# Side-chain swaps in a minibinder against an SCP2 domain-containing protein

The target was an SCP2 domain-containing protein from Acidobacteriota.

Target sequence: MNQPEAVANSSQLSKRAARRLIQRALVLTGRDRHVREHIREARLTMLWVLEDWGFAWTVHLDRGKIEFDRRPAKKPDVTLTWRTAPEFFETEKENWRAESFEYSGPQELMRTLERLYHSFSVSLGGVLRNPVDENGDPLV

Starting binder: PSEERLREALEILRMLLEHAIKRLLALFSEPSGGNPEDEEQEFRTRAIIRMFIRMIRRIEEELAQ

Here is the predicted structure of the unmutated complex.
Amino acid sequence: MNQPEAVANSSQLSKRAARRLIQRALVLTGRDRHVREHIREARLTMLWVLEDWGFAWTVHLDRGKIEFDRRPAKKPDVTLTWRTAPEFFETEKENWRAESFEYSGPQELMRTLERLYHSFSVSLGGVLRNPVDENGDPLV
Amino acid sequence: PSEERLREALEILRMLLEHAIKRLLALFSEPSGGNPEDEEQEFRTRAIIRMFIRMIRRIEEELAQ
Repeated sequence: MNQPEAVANSSQLSKRAARRLIQRALVLTGRDRHVREHIREARLTMLWVLEDWGFAWTVHLDRGKIEFDRRPAKKPDVTLTWRTAPEFFETEKENWRAESFEYSGPQELMRTLERLYHSFSVSLGGVLRNPVDENGDPLV
Repeated sequence: PSEERLREALEILRMLLEHAIKRLLALFSEPSGGNPEDEEQEFRTRAIIRMFIRMIRRIEEELAQ
């Protein structure tokens, strides 16, 4: 007997958990004053992609603010692509440029994005070590 | 327990949480999910993660007093 709708879809559960972890890390990144200074005048739409999961979302930079949108942007200014989700969630890397992601976008944005990604990676590591929202409720 | 002991416990729990979260996410990277054994392992891993979260909260509350 097949009960596909009654059984939790592992792929859907992981995507929801991953989304909540990522959103939390982006909130923390947006609170980083050094990041805010570097994006104060930025207005930019980024697409972030995990190829193995077919999972993509939008990160907006809007004059010092970082906003998450679960819907993938159709015409992003920048695309960051990771081949696998495990590589994306590995946060003990010493050099973000050595990670298995591809960059597609204007070359002049690389410096701003290096700062942003570094802060995001640190924030994500903190979330993985304490995966709760503002109320202390589990993200997973 | 002393404040030093409580902070040591927090560091251990945070490390265990990171490990457990990575295990949970790795379960979802399988090309074909949905078999009962993986679903049971997911359930157990989520329960363990939530137990660690509760333990961290209790220690943080103790330290705040």

All structures and binding outcomes here were predicted by computer, not measured.

## The two binder helices, from target Arg129 to Val140

The first mutant put leucine in place of Arg14, in the binder's first helix, and predicted affinity fell sharply. The arginine had rested against target Arg129, but with leucine no reliable bound arrangement emerged. A long, polar-tipped side chain may suit this spot, although that contact hardly explained so large a loss. The starting design remained the parent, the running best on which each mutant was built.

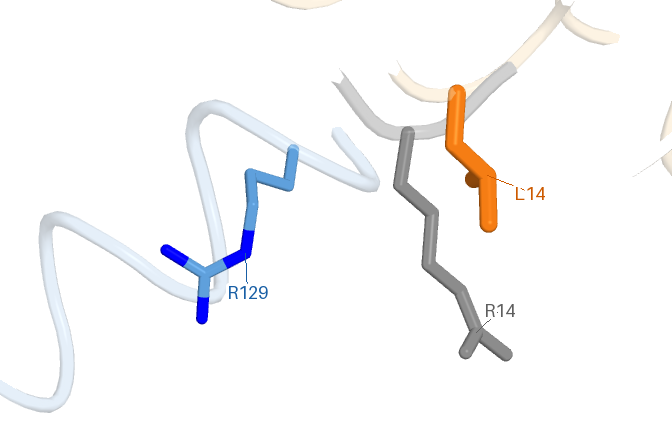
Leucine in place of binder Arg14 near target Arg129, with the old side chain gray, the new one orange and target residues blue. Dashes in these pictures mark polar contacts in a single prediction; the text counts only contacts that most of the models share.

Arginine in place of both Phe28 and Glu42 left predicted affinity about level. Binder Arg28 still touched target Trp53 but lost the phenylalanine's contact with Ser14. In the second helix, position 42 traded packing on target Leu13 for a hydrogen bond to Ser10. Gains and losses may have cancelled, and neither swap was kept.

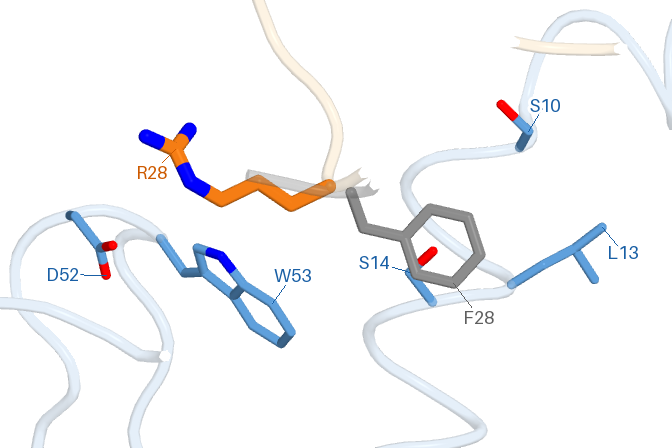
Arginine in place of binder Phe28, with target Ser10, Leu13, Ser14, Asp52 and Trp53.

With glutamine in place of Ile53, in the second helix, the modelled interaction got weaker. Isoleucine had lain against target Pro131, Val132 and Pro138, whereas glutamine only grazed the prolines. A polar amide was probably a poor match for this nonpolar loop surface, and the parent stood.

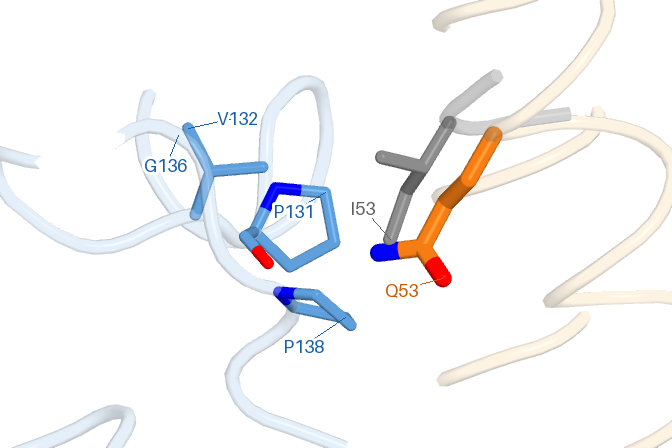
Glutamine in place of binder Ile53, with target Pro131, Val132, Gly136 and Pro138.

Glutamate in place of Leu17, in the first helix, came out far behind in the prediction and was dropped. Leucine had covered target Arg129 and Pro131, and the mutant gave no trustworthy complex. Even with an arginine nearby, a carboxylate apparently could not replace that hydrophobic fit.

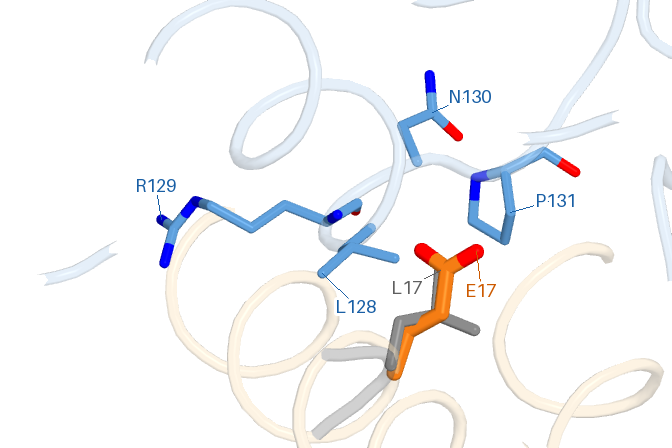
Glutamate in place of binder Leu17, overlaid on the parent's pose, with target Leu128, Arg129, Asn130 and Pro131.

Predicted affinity decreased with methionine in place of Arg50, so the parent stayed. Both side chains leaned on target Pro138 from the second helix, but only arginine could donate a hydrogen bond to the backbone of target Val140. Losing that bond was a plausible cause.

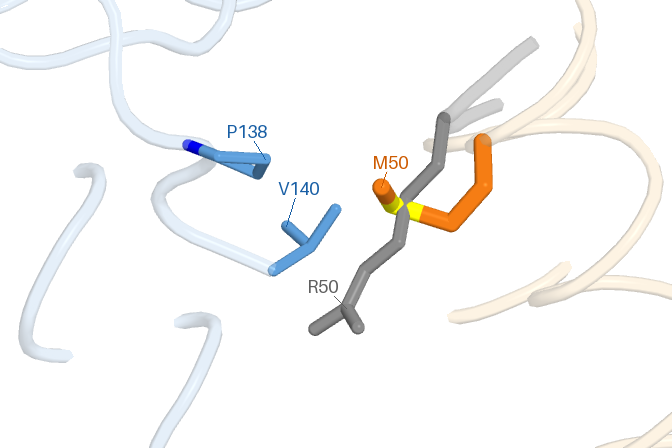
Methionine in place of binder Arg50, with target Pro138 and Val140.

Tyrosine in place of Arg14, together with glutamate in place of Arg46, was predicted to be very harmful and was discarded. Binder Arg14's contact with target Arg129 and Arg46's hydrogen bond to the target Val140 backbone gave way to an uncertain placement of the whole binder. Glutamate might have relieved repulsion between binder Arg46 and target Arg16, but no benefit showed. The blame could not be divided, though replacing Arg14 alone had already been costly.

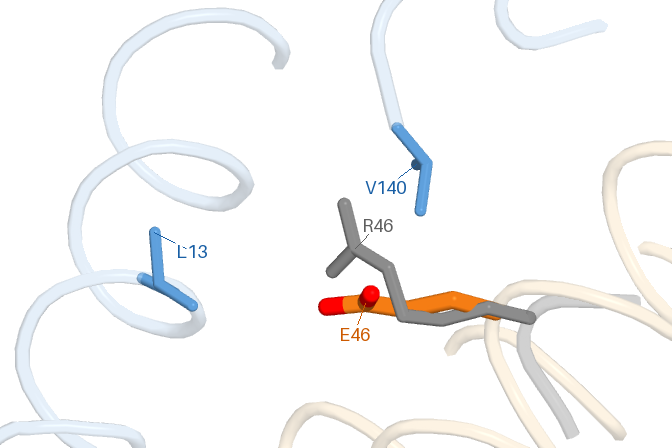
Glutamate in place of binder Arg46, with target Leu13 and Val140.

## The first helix along target Trp53, Pro86 and Leu128

Phenylalanine in place of Leu25 made the modelled interaction stronger. The ring kept leucine's contacts with target Ala18, Trp53 and Phe89 and also reached Leu21. Nearby, binder Ser29 gained a hydrogen bond to target Asp52 and packing on Pro86. The helix may have settled better on this hydrophobic patch, though no single contact could be credited. This mutant became the parent.

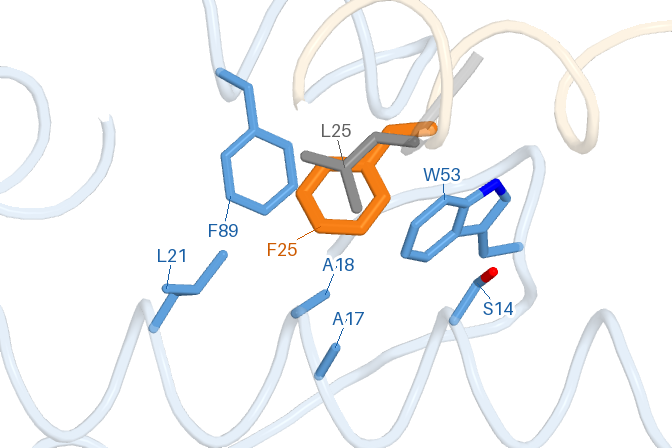
Phenylalanine in place of binder Leu25, with target Ser14, Ala17, Ala18, Leu21, Trp53 and Phe89.

Arginine in place of Ala26 was predicted to be harmless, but no better. Alanine had scarcely reached target Pro86, and arginine lay against it. The added contact seemed to count for little, and the swap was not retained.

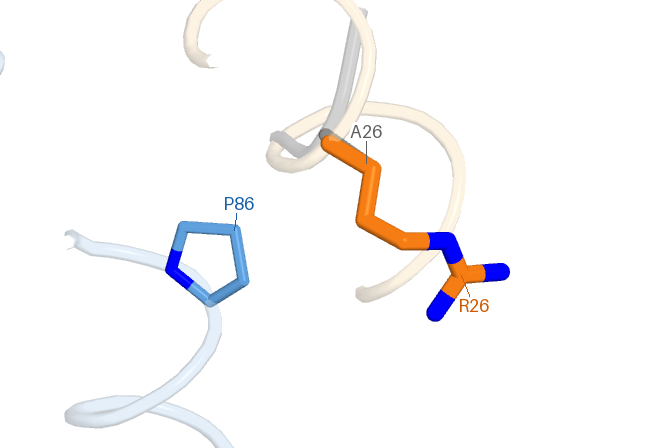
Arginine in place of binder Ala26, beside target Pro86.

When glutamine went in place of Glu18, predicted affinity fell. Glutamate had made a hydrogen bond to target Thr91 and a salt bridge to Arg129. Glutamine lost both while still packing on target Leu128 and Arg129, leaving a similarly sized polar group without those partners. The parent was unchanged.

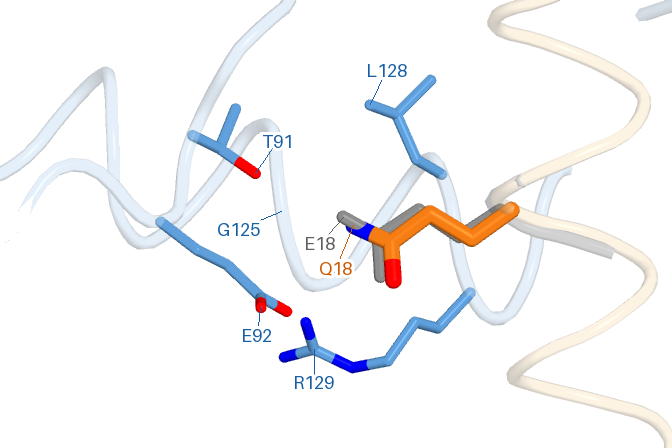
Glutamine in place of binder Glu18, with target Thr91, Glu92, Gly125, Leu128 and Arg129.

With alanine in place of Glu18, predicted affinity rose. Alanine gave up the same polar bonds and also stayed against target Leu128 and Arg129, so the missing salt bridge could not by itself explain the glutamine result. Perhaps burying a long polar side chain here carried a cost that glutamate partly repaid and glutamine did not. Small, helix-friendly alanine would avoid that cost, and it was carried forward.

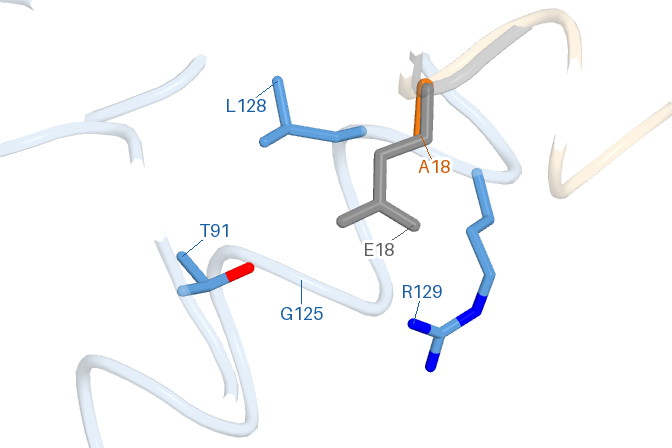
Alanine in place of binder Glu18, with target Thr91, Gly125, Leu128 and Arg129.

The next mutant combined aspartate in place of Met15 with leucine in place of Phe28, and it came out ahead in the prediction. Methionine had only brushed target Arg129, whereas aspartate formed a salt bridge with it, as binder Glu11 now did too. Leucine kept the contacts with target Ser14 and Trp53 and added Ser11 and Lys15. Binder Lys22 also picked up polar bonds to target Thr91 and Glu92. Better charge pairing, better fit or both could have been responsible, and both swaps entered the parent.

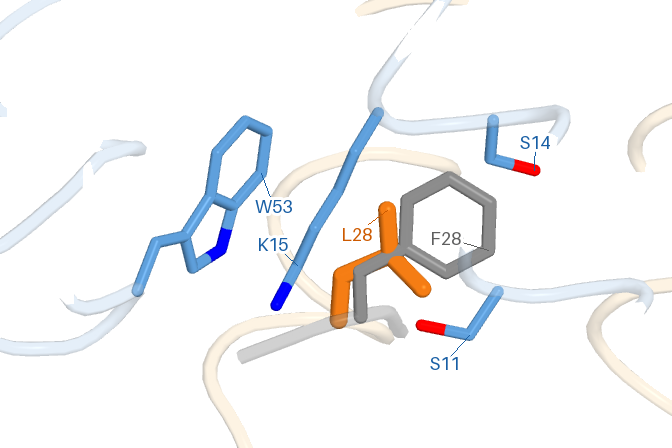
Leucine in place of binder Phe28, with target Ser11, Ser14, Lys15 and Trp53.

## Contacts with target Val140, Pro131 and Ser10

Valine in place of Ile49, in the second helix, made no real difference to predicted affinity. Both branched side chains rested on target Val140, so the extra carbon seemed dispensable. The parent kept isoleucine.

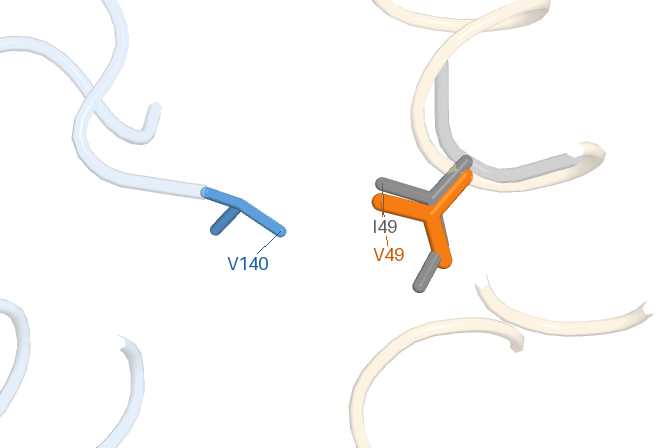
Valine in place of binder Ile49, beside target Val140.

The modelled interaction got much weaker with tyrosine in place of Leu17. Leucine had sat on target Pro131, and with tyrosine the binder could not be placed with confidence. Taken with the glutamate result, this suggested a site intolerant of a charge or a bulky, polar-tipped ring. Leucine stayed.

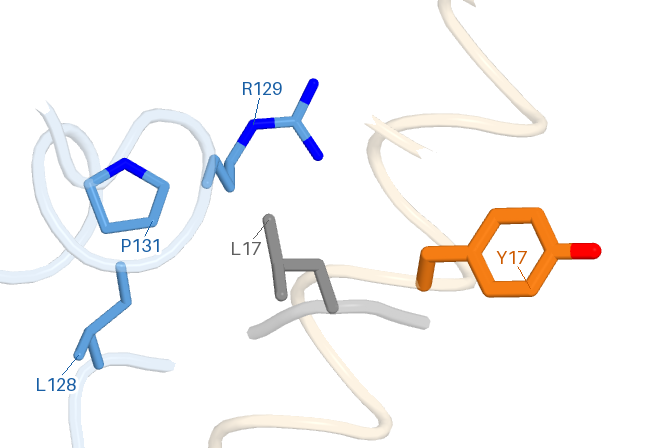
Tyrosine in place of binder Leu17, overlaid on the parent's pose, with target Leu128, Arg129 and Pro131.

Leucine in place of Ile53 finished about even in the prediction and was not adopted. It preserved the packing on target Pro131, although binder Arg50 lost its hydrogen bond to the target Val140 backbone, which cast doubt on that bond's importance. Compared with the earlier glutamine, leucine suggested that nonpolar character mattered more here than exact shape.

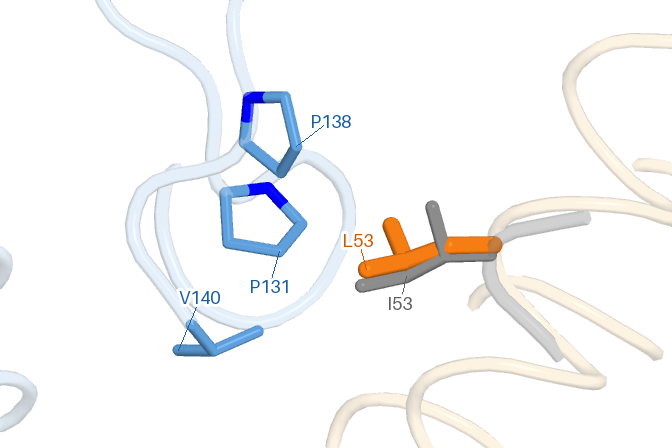
Leucine in place of binder Ile53, with target Pro131, Pro138 and Val140.

Asparagine in place of Arg46, paired with phenylalanine in place of Ile49, decreased predicted affinity. In this parent, Arg46 hydrogen-bonded to target Ser10 and Ser14, while the shorter asparagine merely skimmed Leu13. Phenylalanine still packed on target Val140. The lost bonds were a reasonable suspect, but the larger ring might also have shifted the binder, since several first-helix contacts disappeared. Both swaps were dropped.

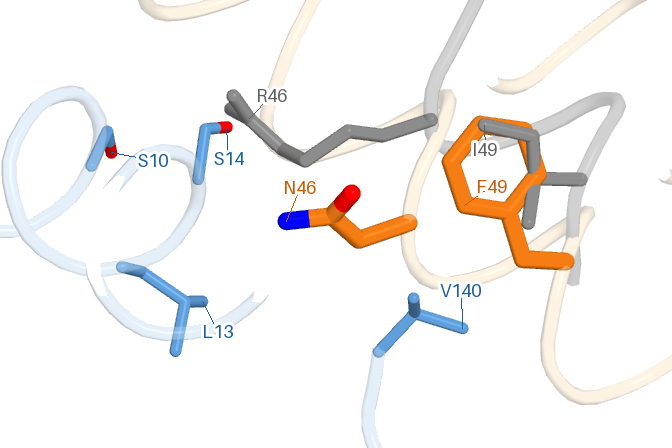
Asparagine in place of binder Arg46 and phenylalanine in place of Ile49, with target Ser10, Leu13, Ser14 and Val140.

## The first helix at target Phe89, Pro86 and Leu128

Predicted affinity held steady with methionine in place of Phe25. Methionine covered target Ala18, Trp53 and Phe89 but missed Leu21, so neither that contact nor an aromatic ring appeared essential. The parent retained phenylalanine.

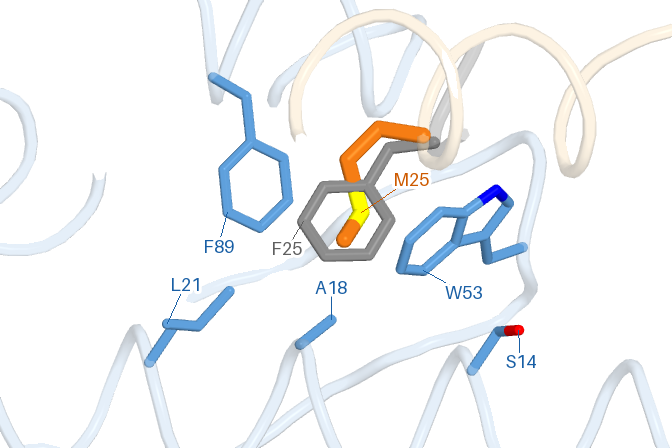
Methionine in place of binder Phe25, with target Ser14, Ala18, Leu21, Trp53 and Phe89.

Tryptophan in place of Ala26 came out neither ahead nor behind in the prediction. Like arginine before it, it turned a glancing touch on target Pro86 into fuller packing without evident benefit. The position probably had room to spare, and alanine remained.

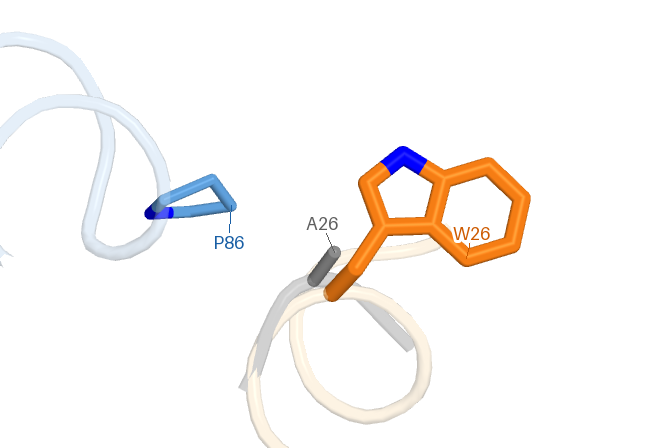
Tryptophan in place of binder Ala26, beside target Pro86.

Lysine in place of Ile21 brought a steep fall in predicted affinity. Isoleucine had nestled against target Leu128 and Pro131, and the mutant yielded no dependable binding mode. Pushing a charged amine into this nonpolar site was the likely problem, and the swap was discarded.

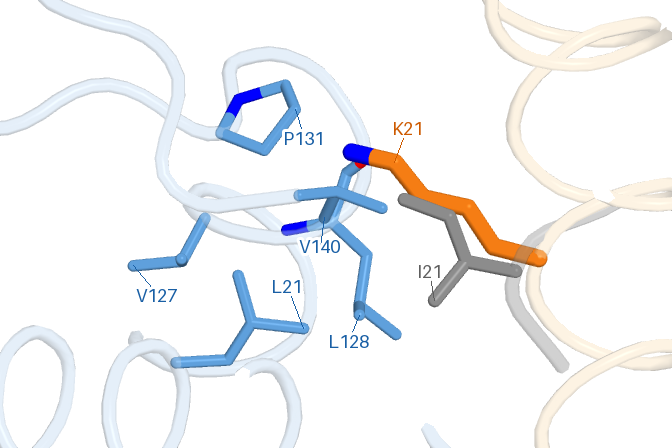
Lysine in place of binder Ile21, overlaid on the parent's pose, with target Leu21, Val127, Leu128, Pro131 and Val140.

With valine in place of Phe25, the modelled interaction stayed much the same, and the parent stood. Valine held on to target Trp53 and Phe89, exchanging Ala18 and Leu21 for Ala85 and Pro86. The patch seemed to accept several nonpolar shapes. The contacts did not explain why leucine had trailed phenylalanine, though that comparison used an earlier parent.

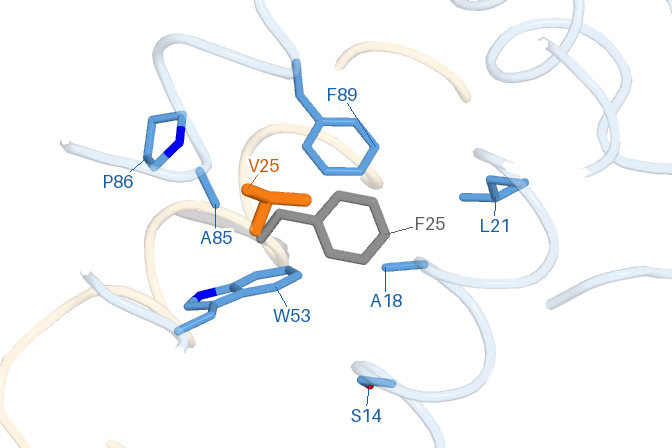
Valine in place of binder Phe25, with target Ser14, Ala18, Leu21, Trp53, Ala85, Pro86 and Phe89.

## The whole interface

The best design carried aspartate in place of Met15, alanine in place of Glu18, phenylalanine in place of Leu25 and leucine in place of Phe28. It came out far ahead of the start in the prediction, with a confidently modelled interface.

Final binder: PSEERLREALEILRDLLAHAIKRLFALLSEPSGGNPEDEEQEFRTRAIIRMFIRMIRRIEEELAQ

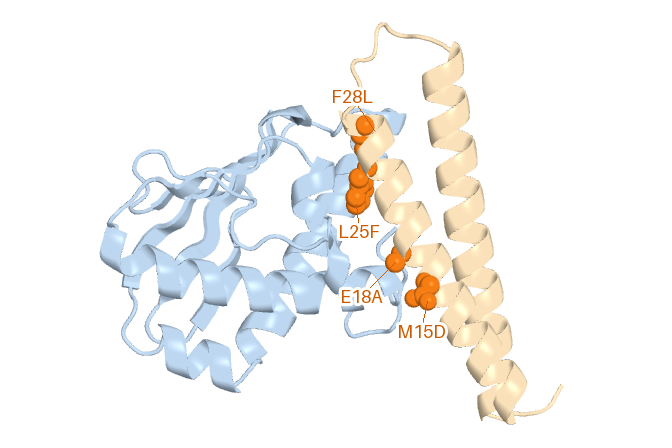
The final complex, with the target pale blue, the binder pale orange and side chains that differ from the start as orange spheres.

The predictions favored aliphatic side chains over target Leu128 and Pro131: binder Leu17, Ile21, and isoleucine or leucine at 53, with a small alanine at 18. Against target Trp53 and Phe89 they favored a nonpolar residue at binder position 25, where phenylalanine, methionine and valine were comparable. Binder position 49 accepted isoleucine or valine against target Val140, and extra bulk at 26 bought nothing.

Around these hydrophobic contacts, the predictions favored keeping binder Arg14 and Arg50 and, less certainly, Arg46, which was never changed alone. Binder Asp15, which joined Glu11 in pairing with target Arg129, and binder Leu28, beside target Trp53, were supported only as a pair. The swaps to avoid, by these predictions, were glutamate or tyrosine at binder position 17, lysine at 21, leucine at 14, methionine at 50, and glutamine at 18 or 53.